# Side-Chain Substitutions in a Nanobody Against a Methyltransferase Domain Protein

The target was a methyltransferase type 11 domain-containing protein from the TACK group.

Target sequence: MSTAMVFERLWSRYDRWYERNRVIAENELRAVQGLGLRGRGVEVGVGTGWFASRLGVEYGVDPSTAMLRVARRRGVEAVQGVGEALPLRSGSMDYVLLIVTLCFVDDPAAVVEEAARVARRGGSVAACIVPRDSAWGRYYMERRTESPFYRVARFYTVSEVEDMMREAGLMIDAYSSVLRFPPWGKPVEEEPEPSPRGGFVCVKAVKP

Starting nanobody, numbered sequentially along the chain: EVQLVESGGGLVQAGGSLRLSCVASGIDISFLLMAWYRQPPGNERDWVATILNSLTSYADSVKGRFTVSRDNAKNTLYLQMNSLEPEDTATYYCWDFLLDIWGQGTLVTVSS

Structure prediction before any mutation:
């Protein structure tokens, strides 16, 4: 496959889920927006920059150089790195955002610790997950053969993420959640709720 | 040009071991989602194992016997196959999710 065809495949294939699942993707985007994050931010596990570009997140980190090329085309200041050892100075960001990232990293507690290090005092760390004990978490785990990503994902509960945040010295501040309709039903447009309940839950914590 | 090339297949007695390699060129496979599949003679291609970063997952039929791994410096994916059984006889393919690219395959024959 030629180099030109590589970039064309990356763009269309990786983002196709968001295009096919537009209602769900837009619900998730609104859940992140509901956190009210402001200032200079970074998305860890930025991927193709689908979220970062739509949220106005200035910086992105991802280990895959192929993903970074796509994110940069979307206007994200994307740098290569792993979440367990971020290539960013301590206290340099107003917020650090982890959108469906912890389920795919080797050491999620280390990633949360690095996010806390990079956030300035008074800044925020937010993690968005599909909770293991939600209808959506159960649905994905039962259907792991339907996606190569579900096959390798390690799902966490909201409580487990909160524990990681507290161990990193963060103080839990807020929740924003969507996906209350059943995963086998027709997608429904939602507004986020400030609750740890749902199929997509963001937990926001503050660095004291 | 982007390519995946499998090697390391061959004849092996039941209970034996083999290590398959998949060398990638034209793309850096570090931290990408990659998988091994196999196609038994006269049958459909079956999933064997998946790797993303260092997270792995295995089909029930190979769990505990096969190990997928990656050497980023060599841009190479491996499948270590232990305690081989005649039912493991197949052509083994490596697959990259991002580009939807397959290798040409390497034949593994397990004799009783």
């Amino acid at each position: 496959m030629s180099t030109a065809m590589v970039f064309e495949r990356l763009w269309s294939r990786y983002d196709r889920w968001y295009e096919r699942n537009r209602v769900i993707a837009e619900n998730e985007l609104r859940a992140v927006q509901g956190l009210g994050l402001r200032g200079r931010g970074v998305e860890v596990g930025v991927g193709t920059g689908w979220f970062a570009s739509r949220l106005g997140v200035e910086y992105g980190v991802d280990p895959s150089t192929a993903m970074l090329r796509v994110a940069r085309r979307r206007g994200v200041e994307a740098v290569q790195g792993v979440g367990e050892a971020l290539p960013l100075r301590s206290g340099s960001m107003d917020y650090v955002l982890l959108i469906v990232t912890l389920c795919f990293v080797d050491d999620p507690a280390a990633v949360v610790e690095e996010a806390a290090r990079v956030a300035r005092r008074g800044g925020s760390v937010a993690a968005c997950i599909v909770p293991r004990d939600s209808a959506w978490g159960r649905y994905y785990m039962e259907r792991r053969t339907e996606s190569p990503f579900y096959r390798v994902a390690r799902f966490y509960t909201v409580s487990e993420v909160e524990d990681m945040m507290r161990e990193a010295g963060l103080m839990i501040d807020a929740y924003s959640s969507v996906l209350r309709f059943p995963p086998w039903g027709k997608p429904v447009e939602e507004e986020p709720e400030p609750s740890p309940r749902g199929g997509f839950v963001c937990v926001k914590a503050v660095k004291p | 040009e982007v390519q995946l090339v499998e090697s390391g297949g061959g004849l092996v007695q039941a209970g034996g071991s083999l290590r398959l390699s998949c060398v990638a060129s034209g793309i850096d496979i570090s931290f990408l989602l990659m998988a091994w599949y196999r196609q038994p003679p006269g049958n459909e291609r079956d999933w064997v194992a998946t790797i993303l970063n260092s997270l792995t997952s295995y089909a029930d039929s190979v769990k505990g016997r096969f190990t997928v791994s990656r050497d980023n410096a060599k841009n190479t994916l491996y499948l270590q196959m232990n305690s081989l059984e005649p039912e493991d006889t197949a052509t083994y393919y490596c697959w990259d999710f991002l580009l939807d690219i397959w290798g040409q395959g390497t034949l593994v024959t397990v004799s009783s």

All structures and changes in binding described here were predicted by computation, not measured.

## Design 1: L33M, L98F, D100S

In the starting nanobody, L33 of CDR1 lay against the target's P148 and F149. In CDR3, L98 touched target L10, Y14 and M67, while D100 formed a salt bridge with target R13. Together, the substitutions were predicted to impair binding severely. No reliable pose emerged, and the lost charge pairing could not be separated from the altered hydrophobic shapes.

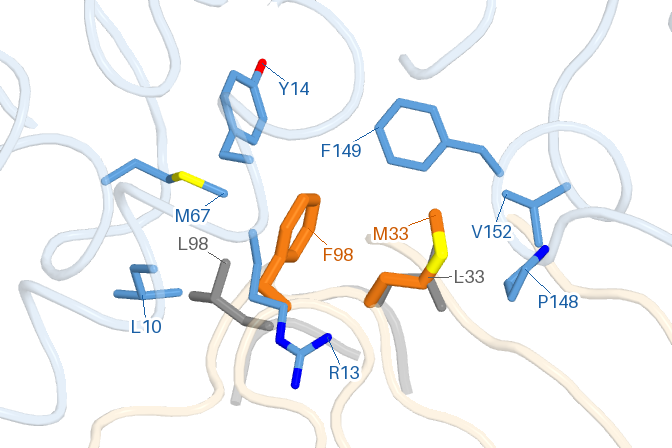
L98F and L33M near target L10, Y14, M67, P148 and F149, with old side chains gray, new ones orange and target residues blue. These views use one predicted model apiece and draw its polar contacts as dashes; the description keeps to bonds found in a majority of the models.

## Design 2: L32V, L52A

L32 of CDR1 only grazed the target's S64, whereas L52 of CDR2 nestled against target F104, F149 and V152. Shortening both gave a far poorer predicted binder, with no dependable pose. Alanine may have left that hydrophobic patch unfilled, although neither substitution was tested alone.

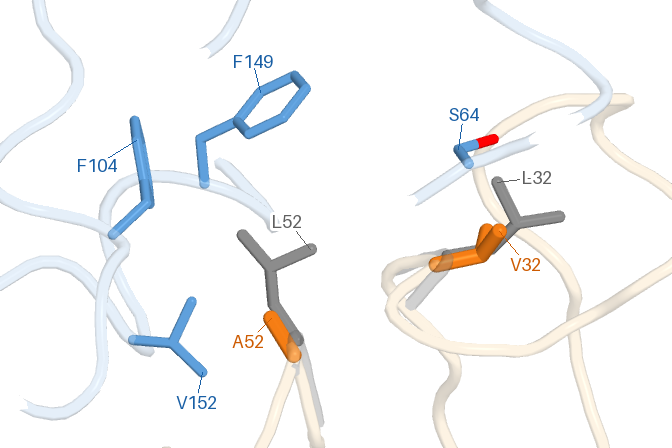
L52A and L32V with target S64, F104, F149 and V152.

## Design 3: F31Y, F97Y, D100W

F31 of CDR1 rested on the target's P63 and V82. F97 of CDR3 contacted target R13, P148 and F149, and its backbone hydrogen-bonded to R13, the salt-bridge partner of D100. This design underperformed badly in silico, and its placement was uncertain. Burying new hydroxyl groups or losing the carboxylate could each have been costly.

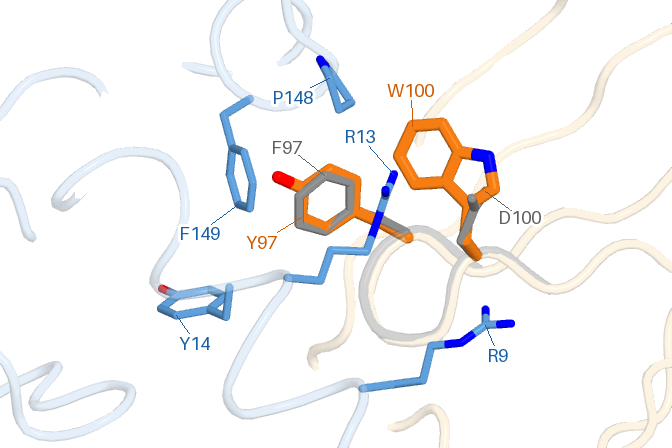
F97Y and D100W laid onto the earlier pose, near target R13, Y14, P148 and F149.

## Design 4: F31P, L55G, D100S

L55 of CDR2 covered the target's F104, V152 and R154, while F31 met target P63 and V82 and D100 paired with target R13. The combination was predicted to be highly damaging. No convincing complex formed, perhaps because packing in two loops and a salt bridge were all surrendered at once.

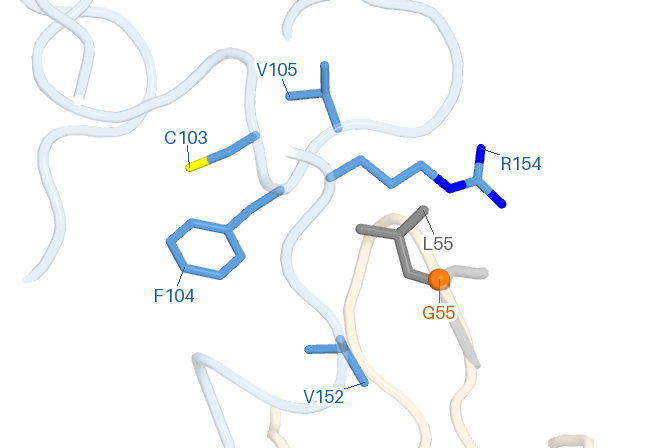
L55G laid onto the earlier pose, near target F104, V105, V152 and R154.

## Design 5: L55V, S57G, L98S

L55 lay on the target's F104, V152 and R154. Nearby, S57 touched target R151 and V152 and hydrogen-bonded to the R151 backbone, while L98 reached target L10, Y14 and M67. These substitutions were predicted to improve binding, and all were carried forward in the best design so far.

V55 touched target F104, V105 and V152, G57 barely met the target, and S98 retained only L10. The binder's F31 shifted from target V82 to S64, and its S54 lost a backbone hydrogen bond to target D106. These mostly reduced contacts did not explain the gain.

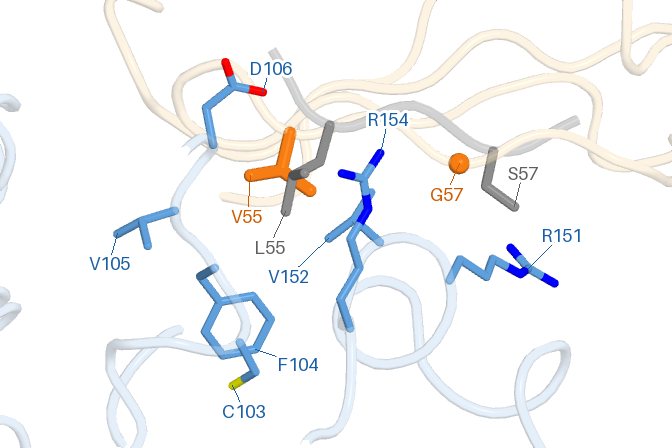
L55V and S57G with target F104, V105, R151, V152 and R154.

## Design 6: F97M, S98W

F97 sat among the target's R13, Y14, P148 and F149, and S98 touched target L10. Predicted binding was greatly impaired relative to the best design so far, and no pose could be trusted. Flexible methionine may have replaced the ring poorly, or tryptophan may have crowded its surroundings.

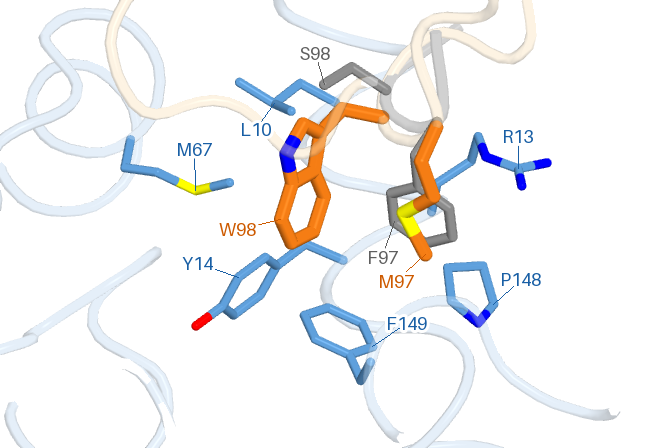
S98W and F97M with target L10, R13, Y14, M67, P148 and F149.

## Design 7: F31W

F31 now contacted the target's P63 and S64. Tryptophan was predicted to be advantageous and joined the best design so far. W31 kept those neighbours and also reached target V82, although the binder's D28 lost a hydrogen bond to target T65. The broader ring probably covered this patch more fully, and aromatic faces often stack well on proline.

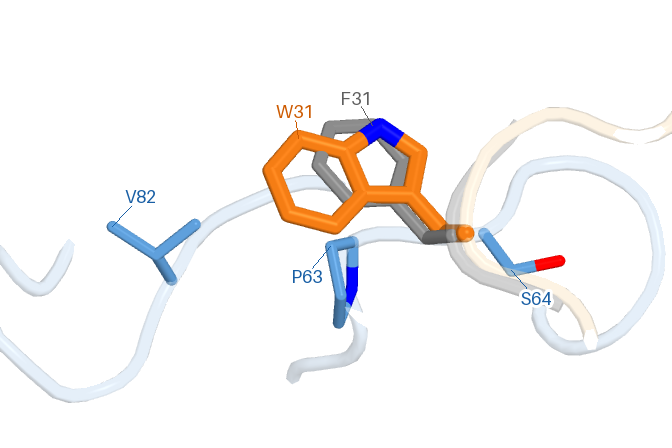
F31W with target P63, S64 and V82.

## Design 8: D28S

D28 of CDR1 made only glancing contact with the target's T65. The serine variant was a poorer predicted binder and was set aside. S28 had no persistent target contact. Aspartate may have helped through loop shape or charge, since so faint a contact hardly explained the difference.

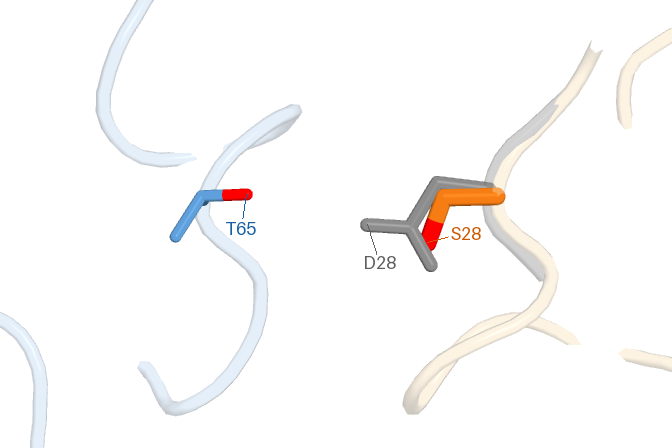
D28S with target T65.

## Design 9: T56F

T56 of CDR2 brushed the target's V152 and R154. With phenylalanine here, the nanobody underperformed the best design so far in silico. F56 made a backbone hydrogen bond to target R154, but its ring found no packing partner, which suggested that the added hydrophobic surface was left exposed.

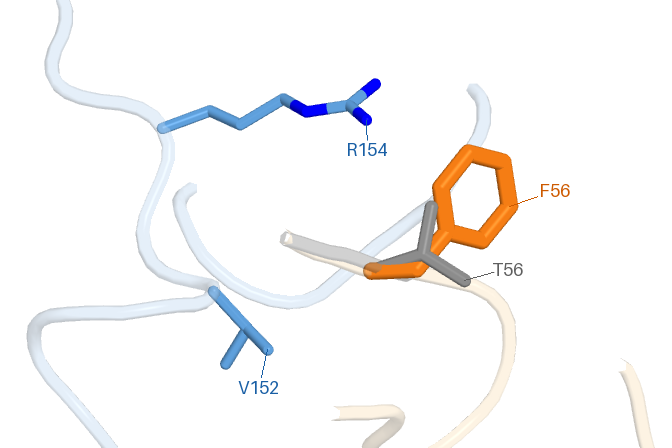
T56F with target V152 and R154.

## Design 10: L52F, L99V

L52 contacted the target's F104, F149 and V152. L99 of CDR3 lay along target M1, V6 and R9, with a backbone hydrogen bond to R9. The pair outperformed the best design so far in silico, and both substitutions were kept.

F52 exchanged target V152 for Y14 while retaining F104 and F149, and V99 preserved the leucine's contacts. The binder's V2, I27 and L32 also gained packing on target M1, V6 and M67, respectively. An aromatic cluster around F52 and closer seating of CDR1 were plausible explanations, but neither substitution could be credited alone.

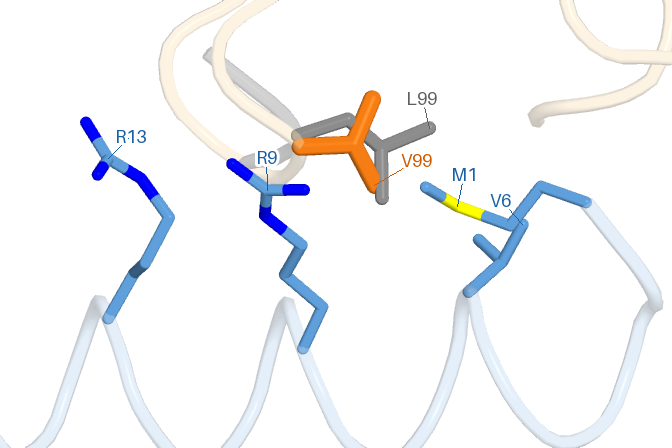
L99V with target M1, V6, R9 and R13.

## Design 11: L32F

L32 now fitted against the target's Y14 and M67. Phenylalanine was predicted to be very damaging, leaving no credible pose. Because this was the only substitution, the result suggested a space that accommodated leucine but not a larger, rigid ring.

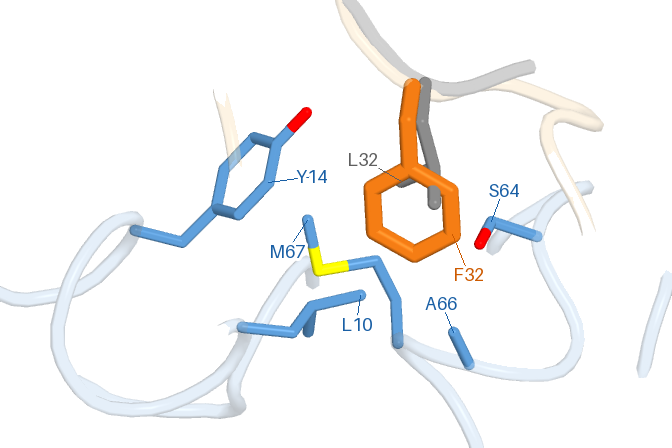
L32F laid onto the earlier pose, near target L10, Y14, S64 and M67.

## Design 12: F97Y, D100Y

F97 contacted the target's R13, Y14, P148 and F149, and D100 held the salt bridge to target R13. The double tyrosine variant was a much poorer predicted binder and could not be placed reliably. As in design 3, a hydroxyl at position 97 accompanied the loss of charge at 100, so their effects remained entangled.

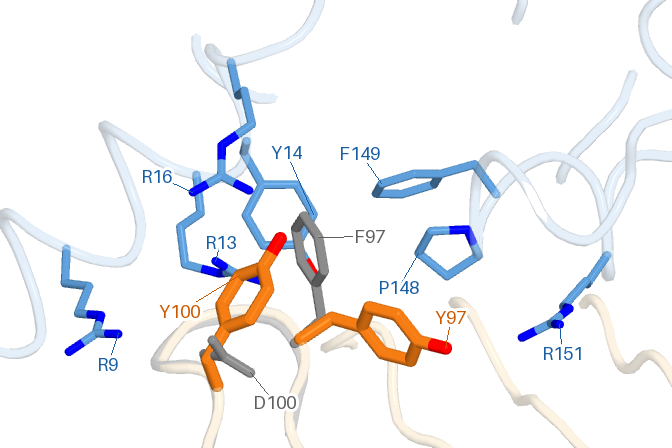
F97Y and D100Y laid onto the earlier pose, near target R13, Y14, P148 and F149.

## Design 13: L33Y, F52L

L33 touched the target's P148 and F149 and made a backbone hydrogen bond to target Y14. F52 met target Y14, F104 and F149. The substitutions were predicted to impair binding sharply, and the pose became uncertain. Leucine at 52 had served in earlier designs, so crowding by Y33 was the likelier cause, though it was not isolated.

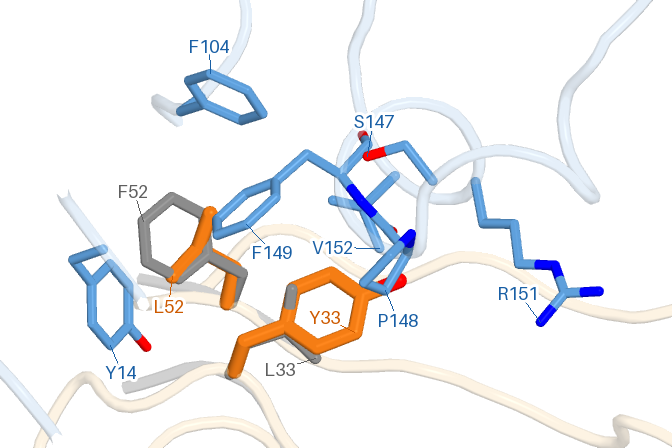
F52L and L33Y laid onto the earlier pose, near target Y14, F104, P148 and F149.

## Design 14: W31M, F97E, S98W

W31 covered the target's P63, S64 and V82, F97 lay among target R13, Y14, P148 and F149, and S98 touched target L10. In silico, this design underperformed by a wide margin, with no settled pose. Possible causes included losing two aromatic rings, placing a charge in a largely hydrophobic site and adding bulk at 98.

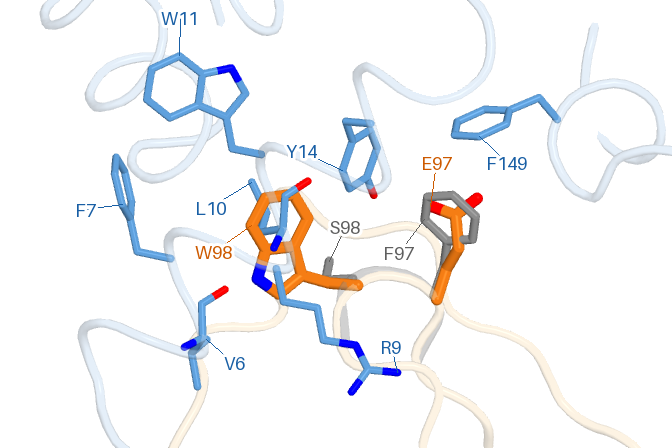
F97E and S98W laid onto the earlier pose, near target R9, L10, Y14 and F149.

## Design 15: W31L

W31 spanned the target's P63, S64 and V82. Leucine alone was predicted to impair binding heavily, and no trustworthy complex resulted. Taken with design 7, this suggested that hydrophobicity was insufficient here and that the patch favored a broad, flat ring.

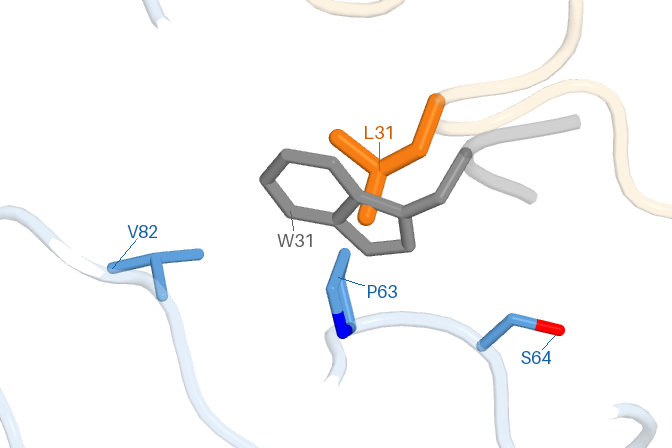
W31L with target P63, S64 and V82.

## Design 16: S98F

S98 touched only the target's L10. The phenylalanine variant proved a far poorer predicted binder. F98 reached target L10, Y14, M67 and F149, and the binder's V2 gained a backbone hydrogen bond with target M1. However, the binder's L32 lost target Y14 and M67, and its L33 lost the hydrogen bond to Y14. The ring apparently competed with CDR1 for the same surface, so its extra contacts came at a neighbour's expense.

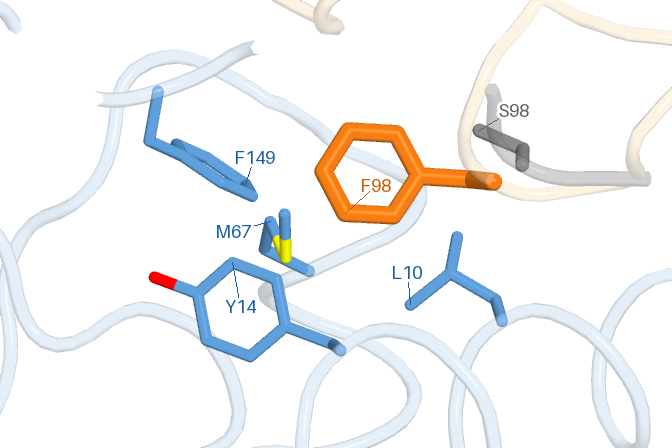
S98F with target L10, Y14, M67 and F149.

## Design 17: F52M, N53G

F52 lay against the target's Y14, F104 and F149, while N53 of CDR2 hydrogen-bonded to the backbone of target F104. Replacing both was predicted to be strongly damaging. M52 traded target Y14 for V152, and G53 made no lasting contact. The binder's S98 gained a hydrogen bond to target Y14, but its L32 lost Y14 and M67 and its V2 lost M1. Removing the ring, the asparagine's hydrogen bond or both may have loosened the fit.

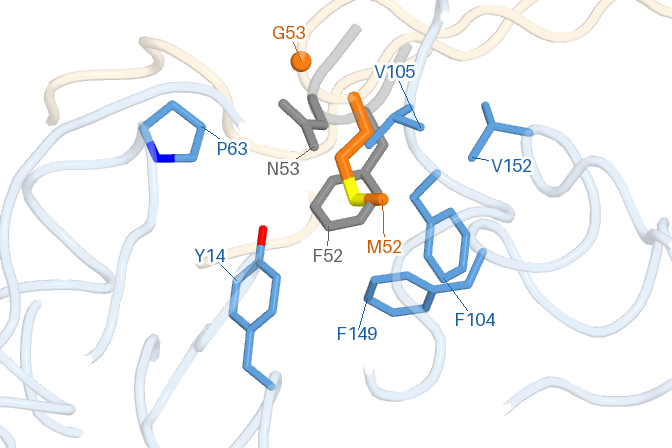
F52M and N53G with target Y14, F104, F149 and V152.

## Design 18: G26T, T56S, S98K

G26 of CDR1 skimmed the target's V6, T56 barely reached target V152 and R154, and S98 touched target L10. This design underperformed in silico and was not retained. T26 had no stable contact, S56 remained peripheral, and K98 touched target L10 and Y14 without forming a salt bridge. An unpaired charge or the loss of glycine's flexibility may have contributed, but the contacts did not settle the cause.

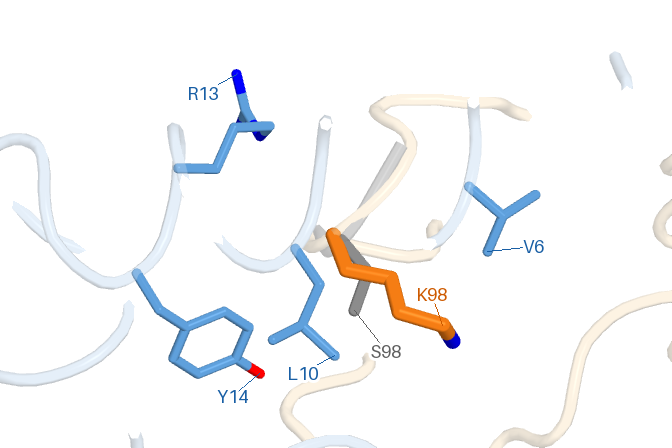
S98K with target V6, L10, R13 and Y14.

## The final design

The best overall was design 10, which carried F31W, L52F, L55V, S57G, L98S and L99V. It was a far better predicted binder than the starting nanobody, and its interface was modelled with confidence.

Final sequence: EVQLVESGGGLVQAGGSLRLSCVASGIDISWLLMAWYRQPPGNERDWVATIFNSVTGYADSVKGRFTVSRDNAKNTLYLQMNSLEPEDTATYYCWDFSVDIWGQGTLVTVSS

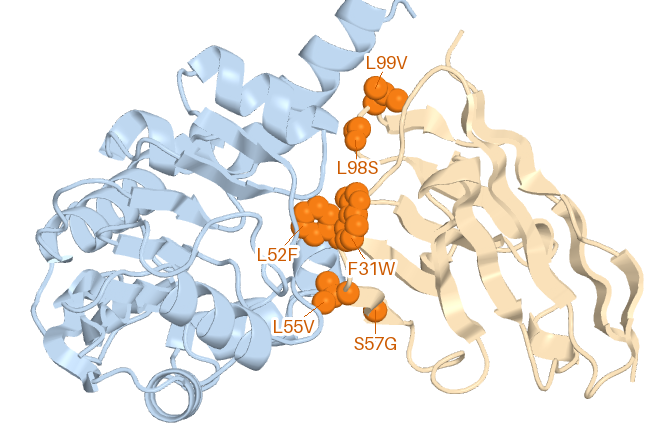
The whole final complex, with the target pale blue, the binder pale orange and side chains that differ from the start as orange spheres.

## What the predictions favored

The predictions favored a broad aromatic ring at binder position 31, with tryptophan the best of those tried against target P63, S64 and V82. Around target Y14, M67, F104, P148 and F149, they favored the binder's leucines at 32 and 33 and phenylalanines at 52 and 97. Compact valines at 55 and 99 suited the target's F104 and V6 regions, although both arrived with other substitutions.

The favored design also kept polar links from binder N53 and S54 to the backbone of target F104 and D106, from framework Y37 to target R151, and from D100 to target R13. Every design lacking D100 was a far poorer predicted binder, but each carried other changes too.

The clearest things to avoid were phenylalanine at binder positions 32 and 98, where space appeared limited, and leucine in place of the ring at 31. At the rim, the predictions preferred aspartate to serine at 28 and threonine to phenylalanine at 56. Overall, they favored a small residue such as serine at 98, leaving room for CDR1 to meet the target's Y14 and M67.